# Substitutions in a nanobody designed against a pentapeptide repeat protein

The target was a pentapeptide repeat-containing protein from Lysinibacillus xylanilyticus.

Target sequence, possibly a single domain: MFGFEDVFYDEEPYLSNQLITNTSRENDSIDGLIVSKILFQKVSLIHSNFNKIDMTDVIFENCDLSNSTFNEGIIHRVTFKNSKLVRC

Starting nanobody, numbered sequentially along the chain: QVQLVESGGGLVQAGGSLRLSCAASGFTSSIRKMAWYRQAPGKEREWVAAITVRFDYPRYADSVKGRFTISRDNAKNTVYLQMNSLKPEDTAVYYCNVVTLTPDYDLESYWGQGTQVTVSA

Structure prediction before any mutation:
Amino acid sequence: MFGFEDVFYDEEPYLSNQLITNTSRENDSIDGLIVSKILFQKVSLIHSNFNKIDMTDVIFENCDLSNSTFNEGIIHRVTFKNSKLVRC
Amino acid sequence: QVQLVESGGGLVQAGGSLRLSCAASGFTSSIRKMAWYRQAPGKEREWVAAITVRFDYPRYADSVKGRFTISRDNAKNTVYLQMNSLKPEDTAVYYCNVVTLTPDYDLESYWGQGTQVTVSA
């Protein structure tokens, strides 16, 4: 199973059944990612582009996704708790 | 039962072309992504190309952009890799990969047995 950083590079990973916590990234571009059953906790993903993302059963808790673009995504059962989505 | 059947590998001269196919059958879960990976002798397996099913959206590794094209036949659950302008560096076993989403929202990955591509100078 790939780590969280593999999601953002030339690898074609998918993420499932993971807790991703206490990490920060910015100015990333993510295309065609498939994720399911992920808890993002205390994660910052700002100034990033998410294109054609397929998300199912995902929770963002205490996260900051401000100034990020979500373009042509499929979203099913995604929850935001105490998270910033400014200028999304 | 789940099966991934790869075909189309072979020996070709540099500059030539091959078309790989991977027929997927027996899947009861929703197929979300179909992909090609390759592994050359003495190297780690590397991603080559993928296509997301719900968006019909292809992506390629930098080393093959402009030379390889991934496509699907929706009716047959078959993914293809058209490989043009082949180089000796493309010599590898090519593996089909399929990612599914189960009714319980688990992502599962399945692999074919591979097909050999050999590019001679």

All structures and binding outcomes described here were computed rather than measured.

1. The first candidate carried F55M in CDR2 of the nanobody, where the phenylalanine had rested against target K52, E72, G73 and I74. The substitution was predicted to be beneficial. Methionine kept all these contacts except E72 and added target D54, while nanobody Y57 gained a hydrogen bond to target N51. A less bulky, uncharged side chain may have fitted this patch more comfortably. The candidate became the reference, the design against which the next substitution was judged.

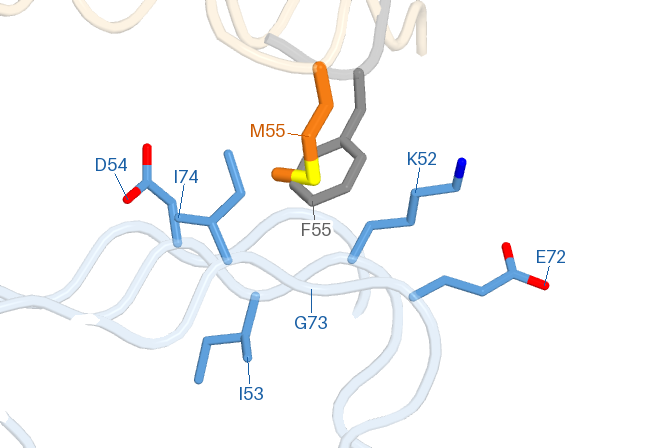
F55M, with the old side chain in gray, the new one in orange and target residues, including K52, D54, E72, G73 and I74, in blue. Throughout, dashed lines are the polar contacts of just the one model drawn; a bond that most other predictions lack is treated as absent in the text.

2. S109V replaced a CDR3 serine that lay against target Y14. Predicted affinity fell, and the serine was retained. Valine still touched Y14, so the contacts did not explain the decline. Its branching close to the backbone may have suited the loop poorly.

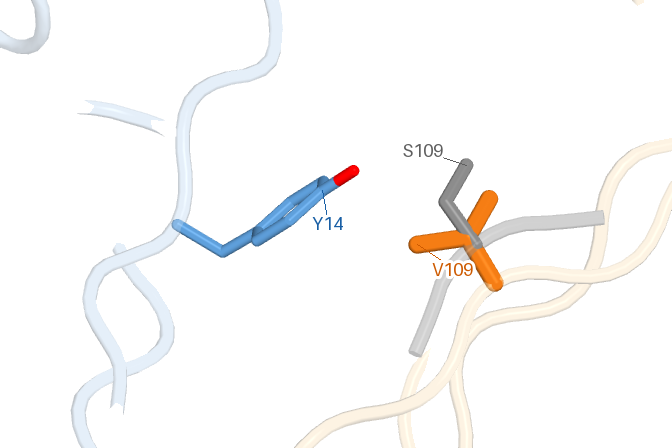
S109V beside target Y14.

3. M55W exchanged the methionine touching target K52, D54, G73 and I74 for tryptophan. This was predicted to be deleterious, and the reference stood. Tryptophan contacted K52, G73 and I74 and formed a hydrogen bond to the backbone of target E72. Farther away, nanobody K33 traded its salt bridge with target E12 for one with D10, and framework W47 lost contact with target E11 and E12. Accommodating the large ring probably shifted the nanobody at the expense of those interactions.

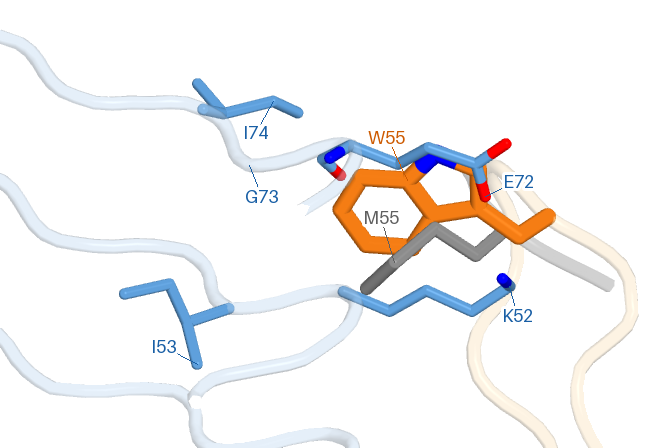
M55W near target K52, E72, G73 and I74, with the earlier nanobody superimposed on the new pose.

4. In S109P, proline took the place of the CDR3 serine contacting target Y14. Predicted affinity rose, and the candidate, which also carried M55, became the reference. Proline only grazed Y14, so added contact could not account for the gain. Because its ring restricts backbone rotation, it may have held CDR3 in a shape suited to binding.

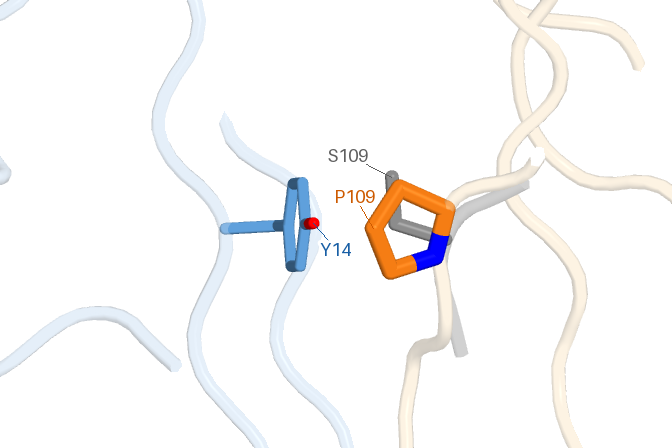
S109P beside target Y14.

5. Y57L altered a CDR2 tyrosine that formed hydrogen bonds to target D31 and N51 and lay against D31, G32 and K52. The predicted effect was strongly deleterious, and the tyrosine stayed. Leucine preserved only the K52 contact, and new interactions in CDR1 and CDR3 did not compensate. The site appeared to need tyrosine's combination of a broad ring and a hydroxyl able to reach polar partners.

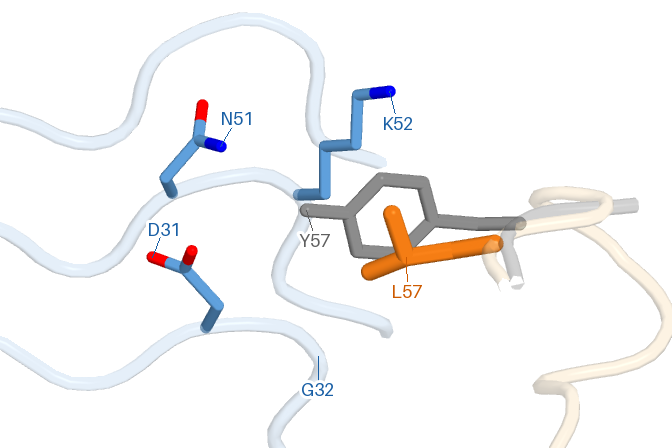
Y57L with target D31, G32, N51 and K52.

6. The next candidate carried R54Y in CDR2. The arginine had made a salt bridge with target D54, a hydrogen bond to T56 and a contact with I74. Predicted affinity dropped, leaving the reference unchanged. Tyrosine still met I74 but made neither polar interaction. Although nanobody R32 now paired with target D54, the loss of a well-placed positive charge at position 54 was the likely cost.

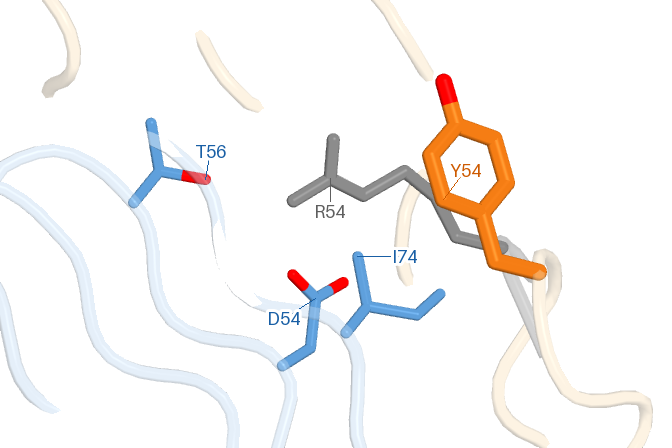
R54Y with target D54, T56 and I74.

7. R54S put a small polar residue in place of the same arginine, the partner of target D54, T56 and I74. The substitution was predicted to be deleterious and was set aside. Serine formed a hydrogen bond to target D54 but reached neither of the others, and nanobody R32 again supplied a salt bridge to that aspartate. Tyrosine and serine had each kept only part of arginine's role, suggesting that its charge and length were useful together.

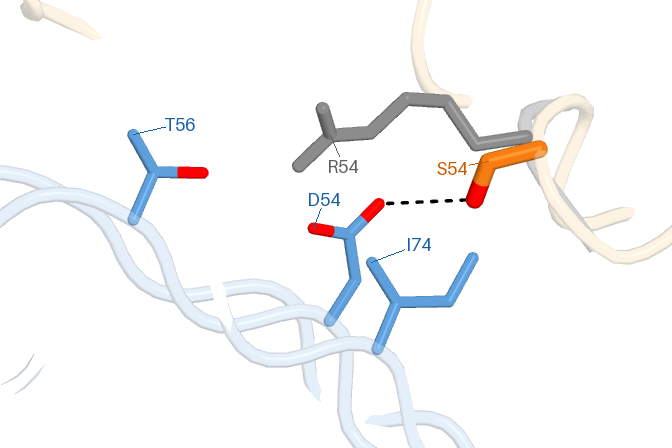
R54S with target D54, T56 and I74.

8. M55H placed histidine where the CDR2 methionine met target K52, D54, G73 and I74. The result was predicted to be neutral, so methionine was kept. Histidine touched K52 and I74 and formed a hydrogen bond to the backbone of target E72. Elsewhere, nanobody R54 and Y57 lost their hydrogen bonds to target T56 and N51, respectively, while R32 and CDR3 gained contacts. The compact ring seemed to be tolerated, with gains and losses roughly balancing.

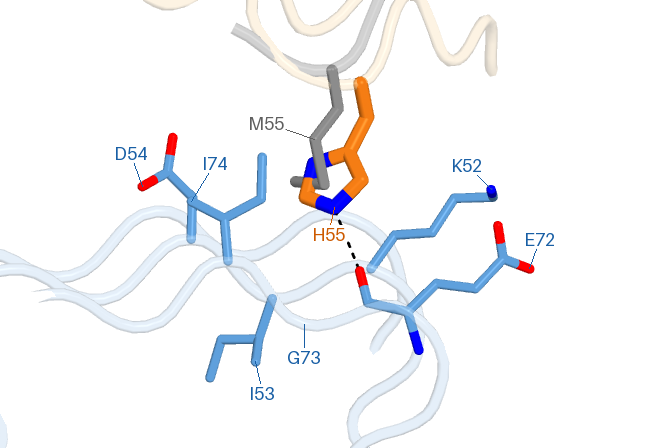
M55H among target K52, D54, E72, G73 and I74.

9. L107I exchanged a CDR3 leucine for its isomer. The leucine had nestled against target Y14, S16 and I34, with a hydrogen bond from its backbone to S16. Predicted affinity fell sharply, and the candidate was dropped. No reliable binding arrangement emerged, so the new contacts could not be described. Moving the branch nearer the backbone may have spoiled a close fit, although this explanation remained tentative.

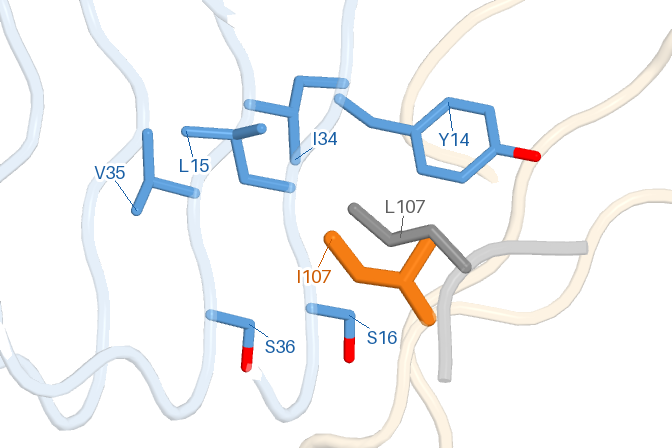
L107I with target Y14, S16, I34 and neighboring residues.

10. M55R introduced arginine at the CDR2 site where methionine contacted target K52, D54, G73 and I74. It was predicted to be strongly deleterious and was not carried forward. Arginine retained only I74 from that set and added a hydrogen bond to the backbone of target E72. Its positive charge may have been unwelcome near target K52 and nanobody R54. Tryptophan and histidine had made the same backbone bond, which in no case came with a predicted gain.

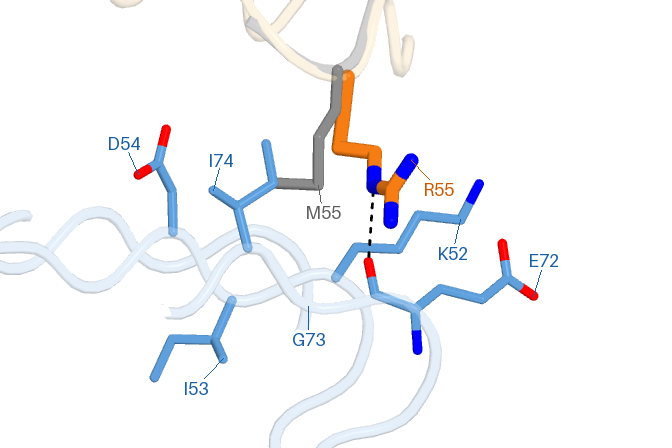
M55R among target K52, D54, E72, G73 and I74.

11. With P109K, lysine replaced the CDR3 proline that lightly brushed target Y14. A large fall in predicted affinity followed, and proline remained. Lysine lay against Y14 and formed a hydrogen bond to it, but nanobody V99 lost its own contact with that tyrosine. Two CDR2 contacts, with target G32 and I34, also disappeared. The long, charged side chain may have disturbed the surrounding fit while removing proline's restraint on the loop.

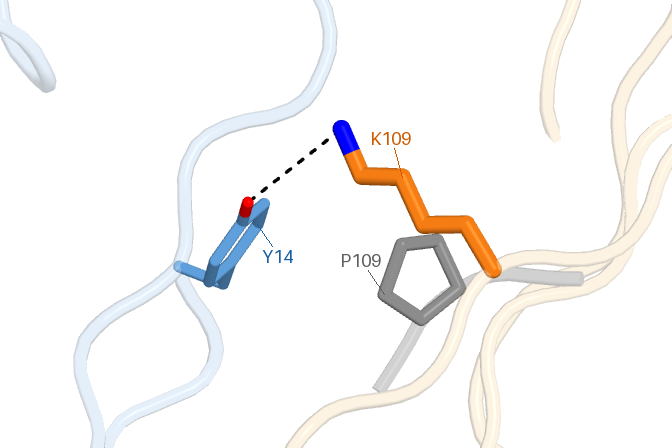
P109K beside target Y14.

12. M55L substituted leucine for the methionine adjoining target K52, D54, G73 and I74. Predicted affinity rose, and this candidate became the reference. Leucine kept K52, G73 and I74, whereas nanobody R59 lost hydrogen bonds to the backbone of target E11 and D31 and gained contact with G32. The contacts alone offered no clear explanation. Leucine, compact and less flexible than methionine, may have covered the nonpolar parts of the patch with less loss of conformational freedom.

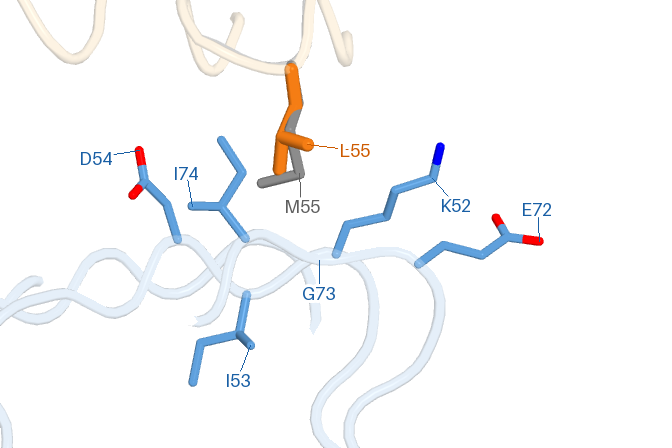
M55L among target K52, D54, E72, G73 and I74.

13. E108R reversed the charge of a CDR3 residue that had no persistent contact with the target. Predicted affinity was essentially unchanged, and the reference kept its glutamate. Arginine likewise found no lasting partner, which probably explained why so large a chemical change mattered so little.

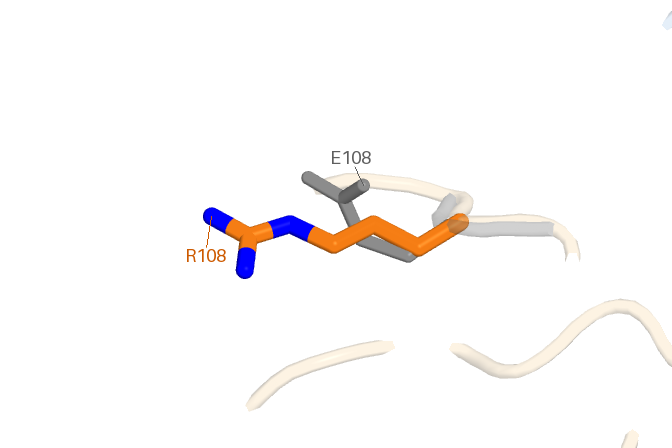
E108R, with no target residue near enough to be shown.

14. T100V replaced the hydroxyl of a CDR3 threonine with a methyl group, at a position that did not consistently touch the target. The substitution was predicted to be neutral and was not adopted. Valine also stayed clear of the target, although nanobody R32 and L107 gained contacts with target I34 and S36, respectively. The similar shapes of threonine and valine probably left the loop much as it was.

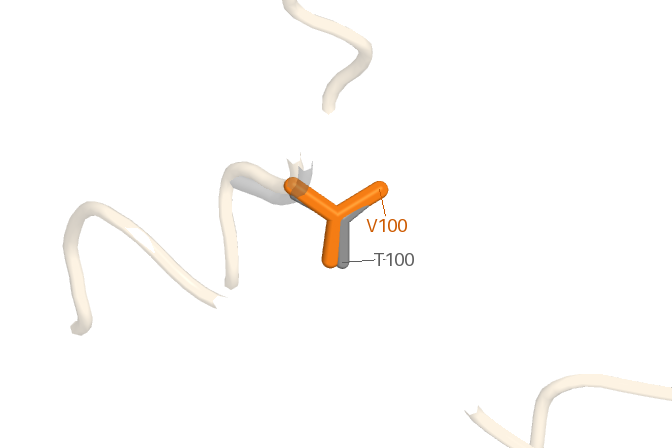
T100V, with no target residue within the range drawn.

15. T52Y enlarged a CDR2 residue that sat against target I34. Predicted affinity declined steeply, so threonine was retained. Tyrosine left I34, touched target G32 and L33, and formed hydrogen bonds to E12 and the backbone of G32. Meanwhile, nanobody Y57 and D106 lost their hydrogen bonds to target N51 and N17, respectively. Despite its new interactions, the ring was probably too large for the space and unsettled the surrounding interface.

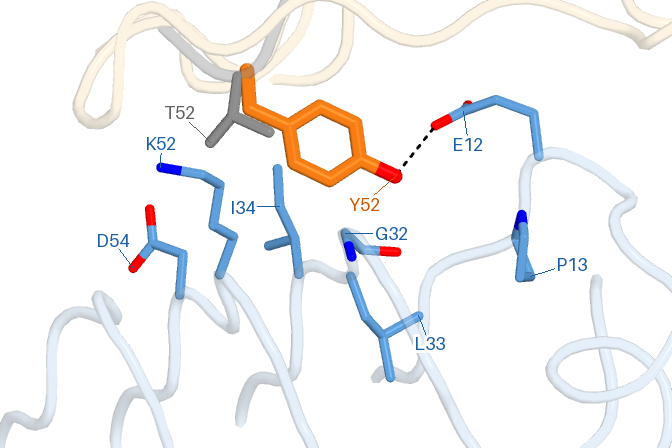
T52Y with target E12, G32, L33, I34 and nearby residues.

16. P109R put arginine in place of the CDR3 proline at the edge of target Y14. The change was predicted to be strongly deleterious, and the reference was kept. Arginine formed a hydrogen bond to the backbone of target E12, while nanobody K33 lost its bond to the same backbone. As with lysine, a long cationic side chain appeared to displace an existing interaction while giving up the rigidity of proline.

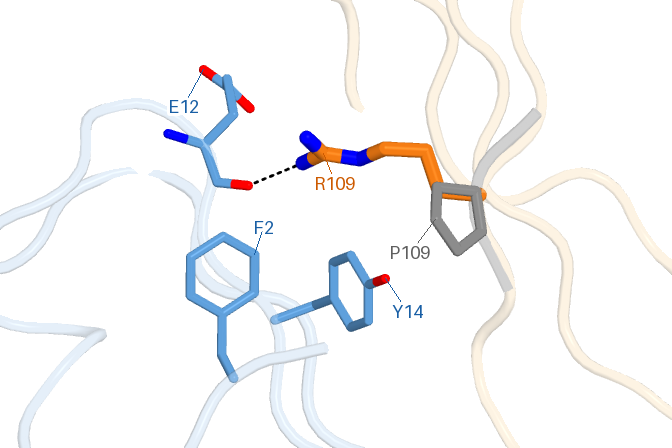
P109R with target F2, E12 and Y14.

The best design overall was candidate 12, which differed from the start by F55L and S109P. Its predicted affinity was far higher than that of the starting nanobody, and its interface was modelled with confidence.

Final nanobody: QVQLVESGGGLVQAGGSLRLSCAASGFTSSIRKMAWYRQAPGKEREWVAAITVRLDYPRYADSVKGRFTISRDNAKNTVYLQMNSLKPEDTAVYYCNVVTLTPDYDLEPYWGQGTQVTVSA

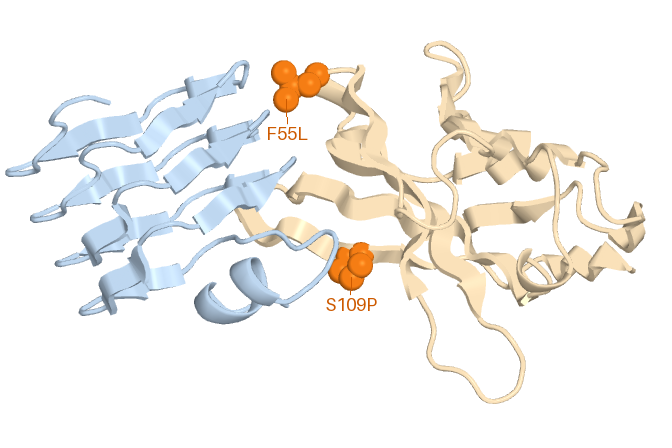
The final complex, with the target in pale blue, the nanobody in pale orange and the substituted side chains, L55 and P109, as orange spheres.

Against this target, the predictions favored a CDR2 with closely matched side chains. Position 52 suited a small residue, threonine, against target I34. Position 54 called for arginine's charge and reach toward target D54, T56 and I74. Position 55 did best with a medium-sized nonpolar residue, leucine, over target K52, G73 and I74. Position 57 favored tyrosine, which combined surface contact with hydrogen bonds to target D31 and N51.

In CDR3, the predictions favored leucine at 107, against target Y14, S16 and I34, and proline at 109, probably for its effect on the backbone. Positions 100 and 108 each tolerated the one alternative tried. The modelled interface also included nanobody K33 and R59 in salt bridges with target E12, W47 and A50 against that same glutamate, V99 against target Y14, Y105 against target K37, and D104 and D106 hydrogen-bonded to target N17. These positions were never varied, so their preferences remained untested.

The predictions disfavored large aromatic rings at 52 and 55, arginine at 55, lysine or arginine at 109, and the beta-branched residues tried at 107 and 109. They also argued against giving up the polar interactions of nanobody R54 and Y57. Several candidates gained a hydrogen bond yet lost predicted affinity, so a side chain that fitted without disturbing its neighbors appeared more valuable than one that simply added a bond.